Designing a minibinder against an aldehyde ferredoxin oxidoreductase

The target is aldehyde ferredoxin oxidoreductase from Tepidicaulis, possibly a single domain of it.

Target sequence: MKKFTFYEVKIEEIEPGIVVTDYGSQLVTPVLLADLLDRLAREWGDTKIAMLTIAPSATEMGKFTSVVEEKNASGFIIASAVLASNQLQRELIRVVHGQKQTAHPRRIFEDKEEAIAWLREELHGR

Starting binder, the first template: ERERLFRELVAVLTVYFGRARGETAEPYESDVRAMSERELAAHIRNWKDAAIEELGLTEFEPN

Predicted starting complex, target first:
Amino acid sequence: MKKFTFYEVKIEEIEPGIVVTDYGSQLVTPVLLADLLDRLAREWGDTKIAMLTIAPSATEMGKFTSVVEEKNASGFIIASAVLASNQLQRELIRVVHGQKQTAHPRRIFEDKEEAIAWLREELHGR
Amino acid sequence: ERERLFRELVAVLTVYFGRARGETAEPYESDVRAMSERELAAHIRNWKDAAIEELGLTEFEPN
């Protein structure tokens, strides 16, 4: 199973079809996200994955939606979980994402194990 | 610089939660105090954008 770093984002397939992306505390820009999604498509574009994002603490949230919509047209990411680091970040994600449609189920968690359990359900037929 | 960004974010959150929810920003102050300057700047931008979109504000001017 694959494990690598891209633009200091830690990317790991922790079990077949479940990919974790950890942005750490670096600034995440639309360009970085677009490049990351292209890299993920090179690695898993011929399969289906469920993705856990460990939410970046510094990001341009509004601009992410347009990049995700543009790059996610292939549909290889079938479910997304976002792990929020604190209460304010969880609320921001809820406000920003609650107003946008996505091509796949997306949920916010504060507990990593709950997020992974949900991704397993989505990946293996619910 | 950090102190200025801290005060600005608290002001933005006070406006947003007061206007959108009828609540104070007090529950989030410990999270804000733990933020770096980069995190503060990102949250200021993101919460101002949320206020514009949700509250219909054409311009945000914190006191």
């Amino acid at each position: 199973m694959k494990k690598f770093t891209f633009y200091e984002v830690k990317i790991e397939e922790i079990e077949p079809g479940i990919v974790v992306t950890d942005y750490g505390s670096q600034l995440v820009t639309p360009v970085l996200l677009a490049d990351l999604l292209d890299r993920l498509a090179r690695e898993w574009g011929d399969t289906k994955i469920a993705m856990l994002t460990i939410a970046p603490s510094a990001t341009e949230m509004g601009k992410f939606t347009s990049v995700v919509e543009e790059k996610n047209a292939s549909g290889f990411i079938i479910a997304s979980a976002v792990l929020a680091s604190n209460q304010l970040q969880r609320e921001l994600i809820r406000v920003v994402h609650g107003q946008k449609q996505t091509a796949h189920p997306r949920r916010i968690f504060e507990d990593k194990e709950e997020a992974i359990a949900w991704l397993r359900e989505e990946l293996h037929g619910r | 610089e950090r102190e200025r960004l801290f005060r600005e974010l608290v002001a933005v959150l006070t406006v947003y939660f007061g206007r959108a929810r009828g609540e104070t920003a007090e529950p989030y102050e410990s999270d804000v105090r733990a933020m770096s300057e980069r995190e503060l700047a990102a949250h200021i931008r993101n919460w101002k954008d949320a206020a514009i979109e949700e509250l219909g504000l054409t311009e945000f001017e914190p006191n």

Every structure and outcome here comes from computer prediction, not from an experiment.

Q: What is the predicted effect on binding of the binder edits Arg21Lys, His43Trp and Asn46Tyr?

A: Strongly negative. In the template, Arg21 forms a salt bridge with target Glu91, His43 rests against target Leu88, and Asn46 hydrogen-bonds to the backbone of target Thr59 and Met61. The candidate has no reliable placement on the target. Two bulkier rings on the binder's third helix may crowd the interface, but no single edit can be blamed.

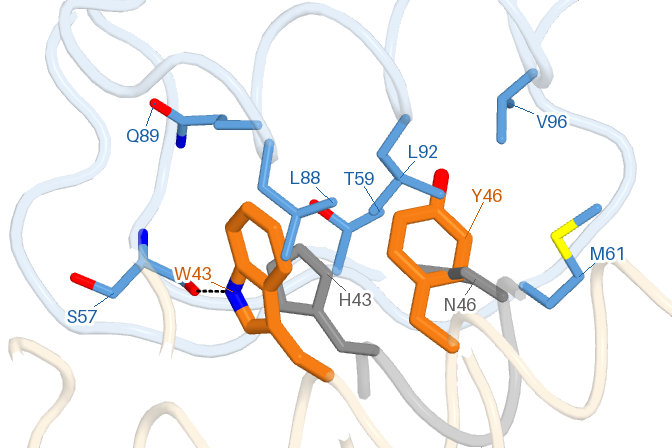
Asn46Tyr and His43Trp near target Thr59, Met61, Leu88 and Leu92, with old side chains in gray, new ones in orange and target residues in blue. The close-ups each come from a single predicted structure, whose polar contacts are dashed; some don't hold up in repeat predictions, and the text doesn't count them.

Q: Can a candidate with Tyr28Ser and Ala42Ser out-bind the template?

A: No, it is predicted to fall short. On the second helix, Ser28 loses the tyrosine's contacts with target Gln87 and Leu88, and nearby binder Asp31 lets go of that leucine too. Ser42 still touches target Ala58 and adds a hydrogen bond to the target's Thr59 backbone. The lost packing probably outweighs that gain.

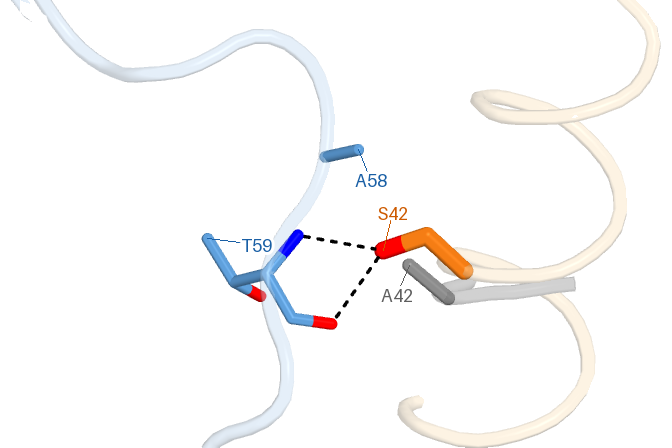
Ala42Ser beside target Ala58 and Thr59.

Q: Do Phe17Leu and Tyr28Phe represent an improvement in binding?

A: No; predicted binding is about the same, so the template stays. Leu17, on the first helix, gives up the phenylalanine's contact with target Glu91. Phe28 keeps the contacts with target Gln87 and Leu88 and reaches Glu91 as well, suggesting that the ring matters more here than the hydroxyl.

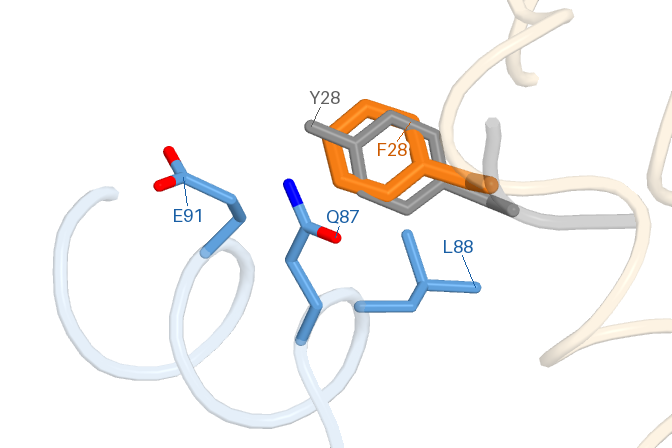
Tyr28Phe with target Gln87, Leu88 and Glu91.

Q: How do Gly18Arg, Tyr28Phe and Thr58Glu affect predicted binding?

A: The effect is neutral, and none is kept. Binder positions 18 and 58 make no lasting contact with the target before or after, so their new charges have no evident partner. Phe28 again lies against target Gln87, Leu88 and Glu91, and again seems a fair substitute for tyrosine.

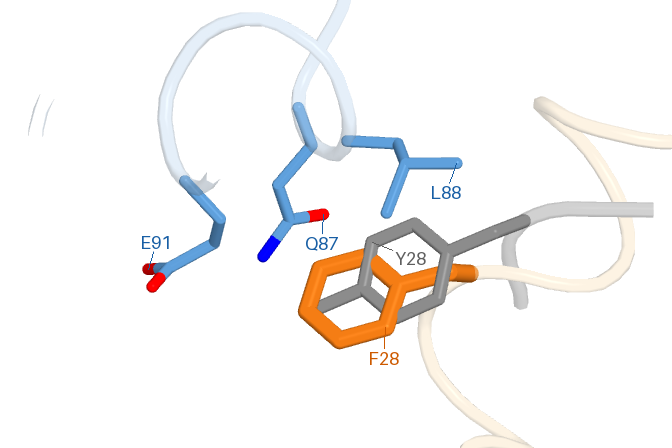
Tyr28Phe alongside target Gln87, Leu88 and Glu91.

Q: Can the Glu39Arg, Ile52Met candidate bind more strongly than the template?

A: Yes, in the prediction it can, and it becomes the template. Glu39, on the third helix, hydrogen-bonds to target Ser57, whereas Arg39 only grazes target Pro56, Ser57, Ser85 and Gln89. Position 52 has no stable contact either way, so the edited residues' contacts do not explain the gain. Small shifts elsewhere may help: binder Met35 now meets target Leu88, and binder Asn46 trades its backbone bond with target Thr59 for one with Ala58.

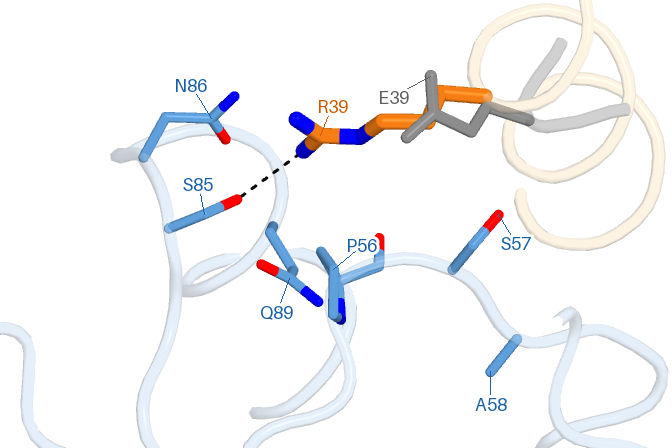
Glu39Arg among target Pro56, Ser57, Ser85 and Gln89.

Q: Is Arg45Ala an improvement?

A: No, it is a predicted regression. In the current template, Arg45 on the third helix lies against target Glu60 and forms a salt bridge with it. Alanine has neither the reach nor the charge, and the contact disappears. Binder Asn46 also slips back from the target's Ala58 backbone to Thr59. This lone edit suggests that the charge pair helps hold the target loop in place.

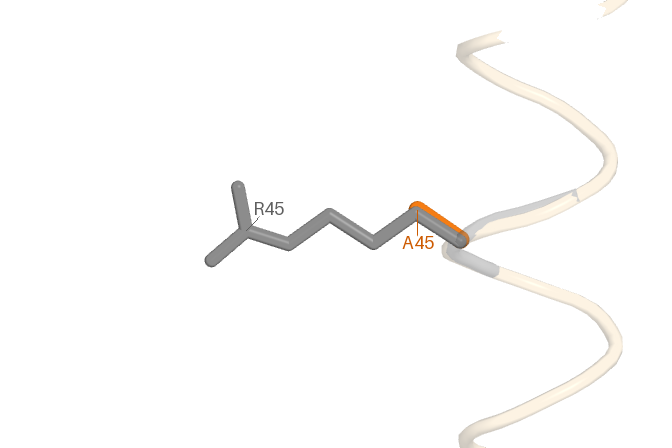
Arg45Ala, with the old binder laid onto the new pose and no target residue close enough to draw.

Q: What does Met35Gln do to predicted binding?

A: Its effect is strongly negative. Met35 sits in the loop before the third helix and nestles against target Leu88. With glutamine there, no dependable binding pose emerges. The two side chains are similar in length, so the likely trouble is a polar amide where the leucine favors a hydrophobic neighbor.

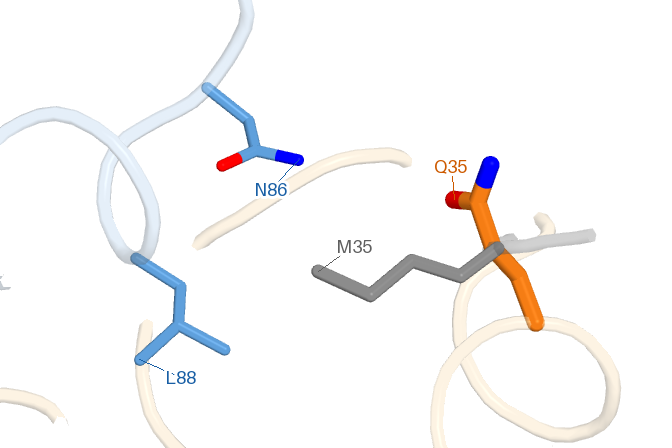
Met35Gln near target Asn86 and Leu88, with the candidate laid onto the template's pose.

Q: Can Tyr28Phe, Met35Glu and His43Tyr together beat the template?

A: No, the candidate is predicted to fall far short. All three original residues touch target Leu88, His43 also touches target Gln89, and the edited binder has no trustworthy pose. Phe28 was tolerated earlier, which points toward the other two edits. Glu35 would put a charge beside the leucine, while Tyr43 may be too large for its space.

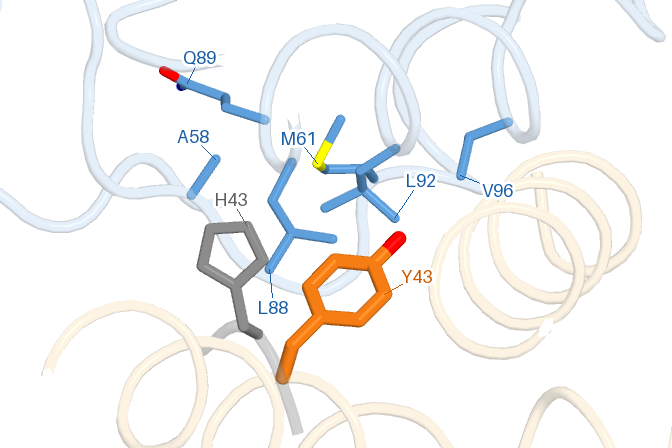
His43Tyr near target Leu88, Gln89 and Leu92, with the candidate laid onto the template's pose.

Q: Does the candidate with Tyr16Phe, Asp31Pro and Arg45Lys improve binding?

A: No, the prediction is a large regression. In the template, Tyr16 touches target Val95, Arg45 pairs with target Glu60, and Asp31 hydrogen-bonds to the backbone of target Gln87 and Leu88. The candidate cannot be placed with confidence. Proline is the natural suspect, since it cannot make those bonds and may distort the second helix, but it is not tested alone.

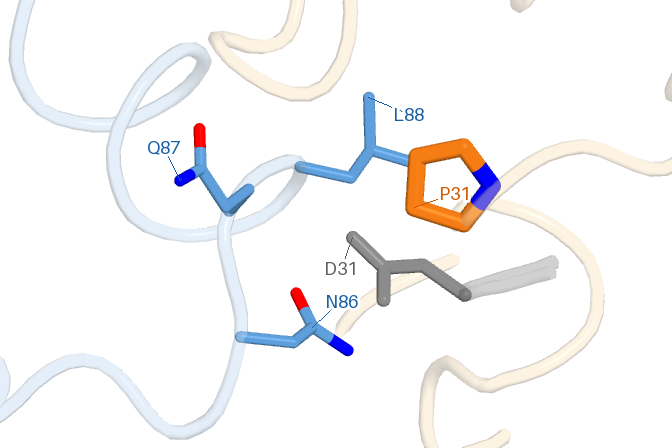
Asp31Pro by target Asn86, Gln87 and Leu88, with the candidate laid onto the template's pose.

Q: What is the predicted effect of Ala50Leu?

A: Positive, and the edit joins the template. Ala50, on the third helix, scarcely reaches target Val95, while the longer leucine packs against it. Binder Tyr16 and Trp47 lose their contacts with that valine, and binder Arg38 gains a hydrogen bond to the target's Ser25 backbone. The benefit plausibly comes from covering a hydrophobic patch on the target helix more snugly.

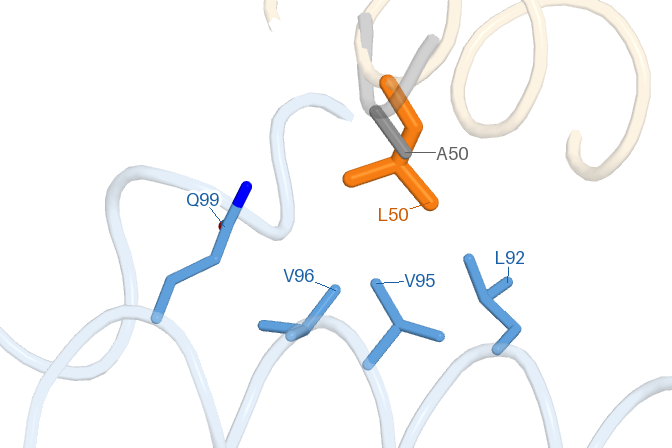
Ala50Leu facing target Leu92, Val95, Val96 and Gln99.

Q: Can a candidate carrying Asp31Tyr and His43Leu out-bind the template?

A: No, it falls far short in the prediction. Asp31 bonds to the backbone of target Gln87 and Leu88, and His43 lies against target Leu88 and Gln89. Without them, the binder finds no convincing position. Aspartate suits the exposed backbone NH groups typical of a helix's start, a role that tyrosine is unlikely to fill, though Leu43 may share the blame.

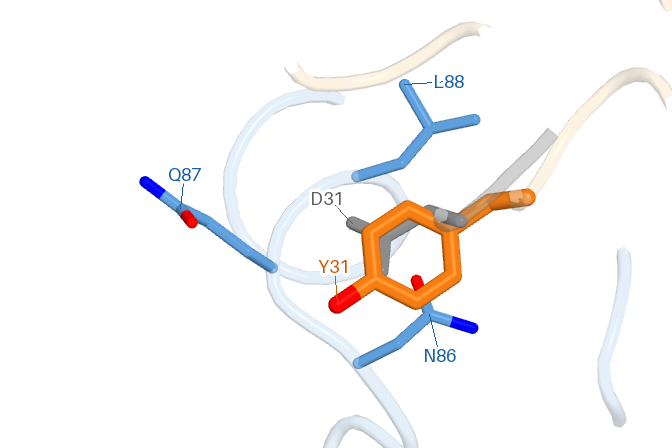
Asp31Tyr next to target Asn86, Gln87 and Leu88.

Q: Do Arg21Gln and Leu50Ala make for better binding?

A: No, they bring a large predicted regression. Arg21, on the first helix, forms a salt bridge with target Glu91 despite the like charge of target Arg94 nearby. Neutral Gln21 only brushes the glutamate. Ala50 gives up the close fit with target Val95, and binder Asn46 stops packing against target Met61. The drop is steeper than undoing Leu50 alone would suggest, so the salt bridge probably matters too.

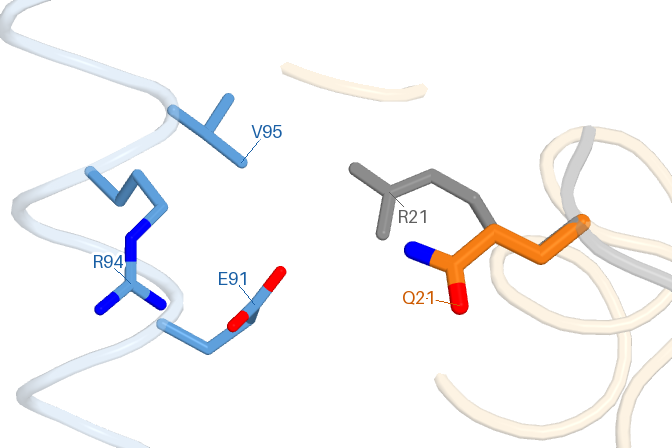
Arg21Gln near target Glu91, Arg94 and Val95.

Q: What effect do Tyr28Ala, His43Asn and Glu54Arg have on predicted binding?

A: A strongly negative one. Tyr28 and His43 both press on target Leu88, while Glu54 has just a glancing contact with target Val95. The candidate yields no reliable pose. Removing two rings probably leaves the leucine poorly enclosed, although the charge reversal at binder position 54 cannot be ruled out.

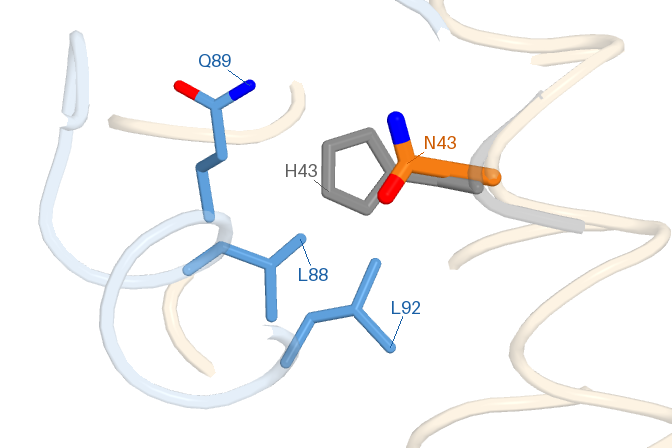
His43Asn near target Leu88, Gln89 and Leu92, with the candidate laid onto the template's pose.

Q: Can the Ala42Asp, Glu54Thr candidate outdo the template?

A: No, it is expected to bind less well. Ala42, on the third helix, lightly touches target Leu27, Ser57 and Ala58. Asp42 packs against the last two and hydrogen-bonds to Ser57, but binder Asn46 loses its bond to the target's Ala58 backbone. Thr54 loses the faint contact with target Val95. The new hydrogen bond may come at the expense of a more useful one.

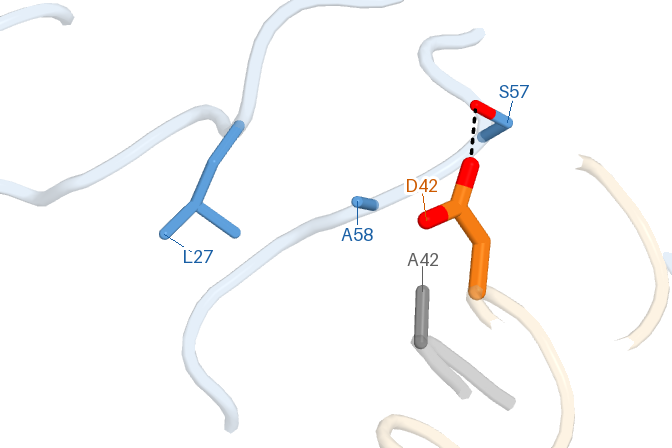
Ala42Asp with target Leu27, Ser57 and Ala58.

Q: Does Ala42Val represent an improvement?

A: No, it is a large predicted regression. Valine packs against target Ala58 where alanine only skims the surface, and binder Asn46 again loses its bond to that residue's backbone. Serine, aspartate and valine at position 42 have all appeared in poorer candidates, with only valine tested alone. A reasonable inference is that this spot leaves little room beyond a methyl group.

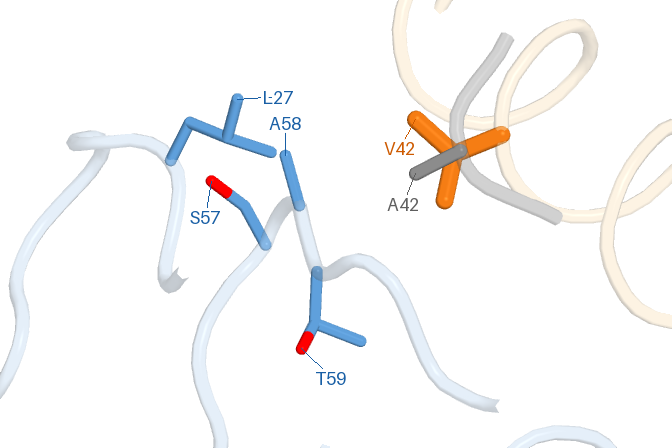
Ala42Val with target Leu27, Ser57, Ala58 and Thr59.

Q: What is the predicted effect of Tyr28Thr and Arg39His?

A: Strongly negative. His39 makes closer contacts than the arginine, packing against target Leu27 and Ala58 and hydrogen-bonding to target Ser57. Thr28, however, keeps only a trace of contact with target Gln87, where tyrosine spans Gln87, Leu88 and Glu91. Binder Phe17 and Arg21 also lose their hold on target Glu91. The binder seems to shift toward the target loop and away from the helix, an apparently poor exchange.

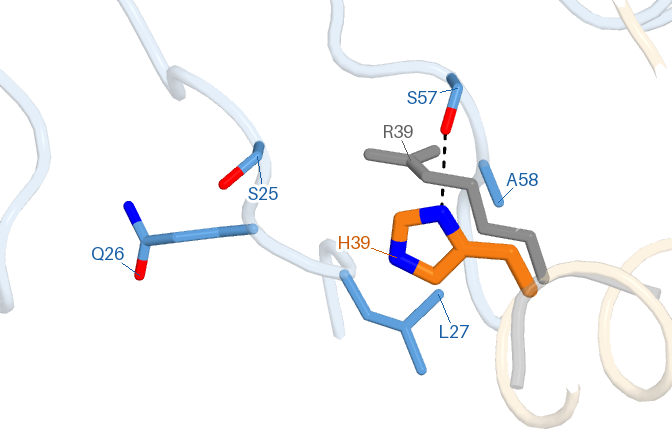
Arg39His near target Leu27, Ser57 and Ala58, with the old binder laid onto the new pose.

Q: Can a candidate with Arg38Lys, Glu54Ile and Glu61Thr out-bind the template?

A: Yes, it is predicted to, and all three edits are kept. Lys38 preserves the arginine's hydrogen bond to the target's Ser25 backbone, though not its packing. Ile54 settles against target Gln99, where the glutamate only grazed target Val95. Binder position 61, in a loop, makes no lasting contact either way. Extending the third helix's nonpolar face may explain the gain, but the edits cannot be credited separately.

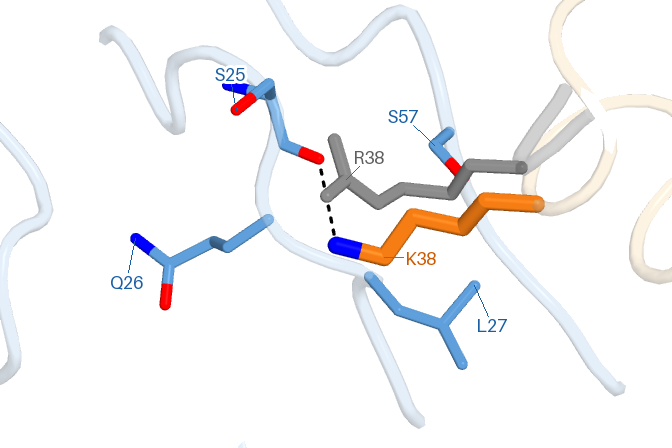
Arg38Lys near target Ser25, Gln26, Leu27 and Ser57.

That candidate is the best overall, carrying Arg38Lys, Glu39Arg, Ala50Leu, Ile52Met, Glu54Ile and Glu61Thr. It is predicted to bind far better than the starting design, with a confidently modelled interface.

Final binder: ERERLFRELVAVLTVYFGRARGETAEPYESDVRAMSEKRLAAHIRNWKDLAMEILGLTEFTPN

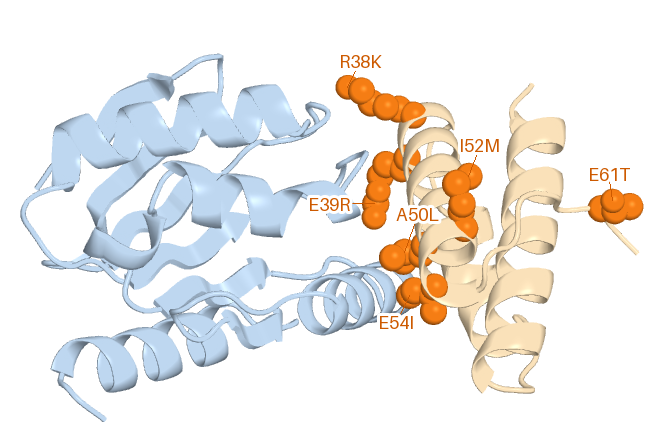
The final complex, with the target in pale blue, the binder in pale orange and side chains that differ from the start as orange spheres.

The predictions favor a binder that surrounds target Leu88, here with Leu13, Tyr28, Met35, His43 and Trp47. Binder position 28 appears to need an aromatic ring, either tyrosine or phenylalanine, and position 35 a hydrophobic side chain. Further along the target helix, leucine at binder position 50 covers target Val95 and Val96, and isoleucine at 54 meets target Gln99.

Around this core, the predictions favor well-placed polar groups. Binder Asp31 bonds to the backbone of target Gln87 and Leu88, and binder Asn46 to that of target Ala58, Glu60 and Met61. Arginines at binder positions 21 and 45 suit target Glu91 and Glu60, although the final model shows only the first salt bridge. At the edge, binder Lys38 bonds to the target's Ser25 backbone, and binder Arg39 to target Pro56 and Ser85.

The predictions argue against anything larger than alanine at binder position 42, a polar residue at 35, a small one at 28, and removing the charge at 21 or 45. Asp31, His43 and Asn46 are safest left alone, though they were only ever changed alongside other residues. A new contact seems worthwhile only when it leaves the existing core intact.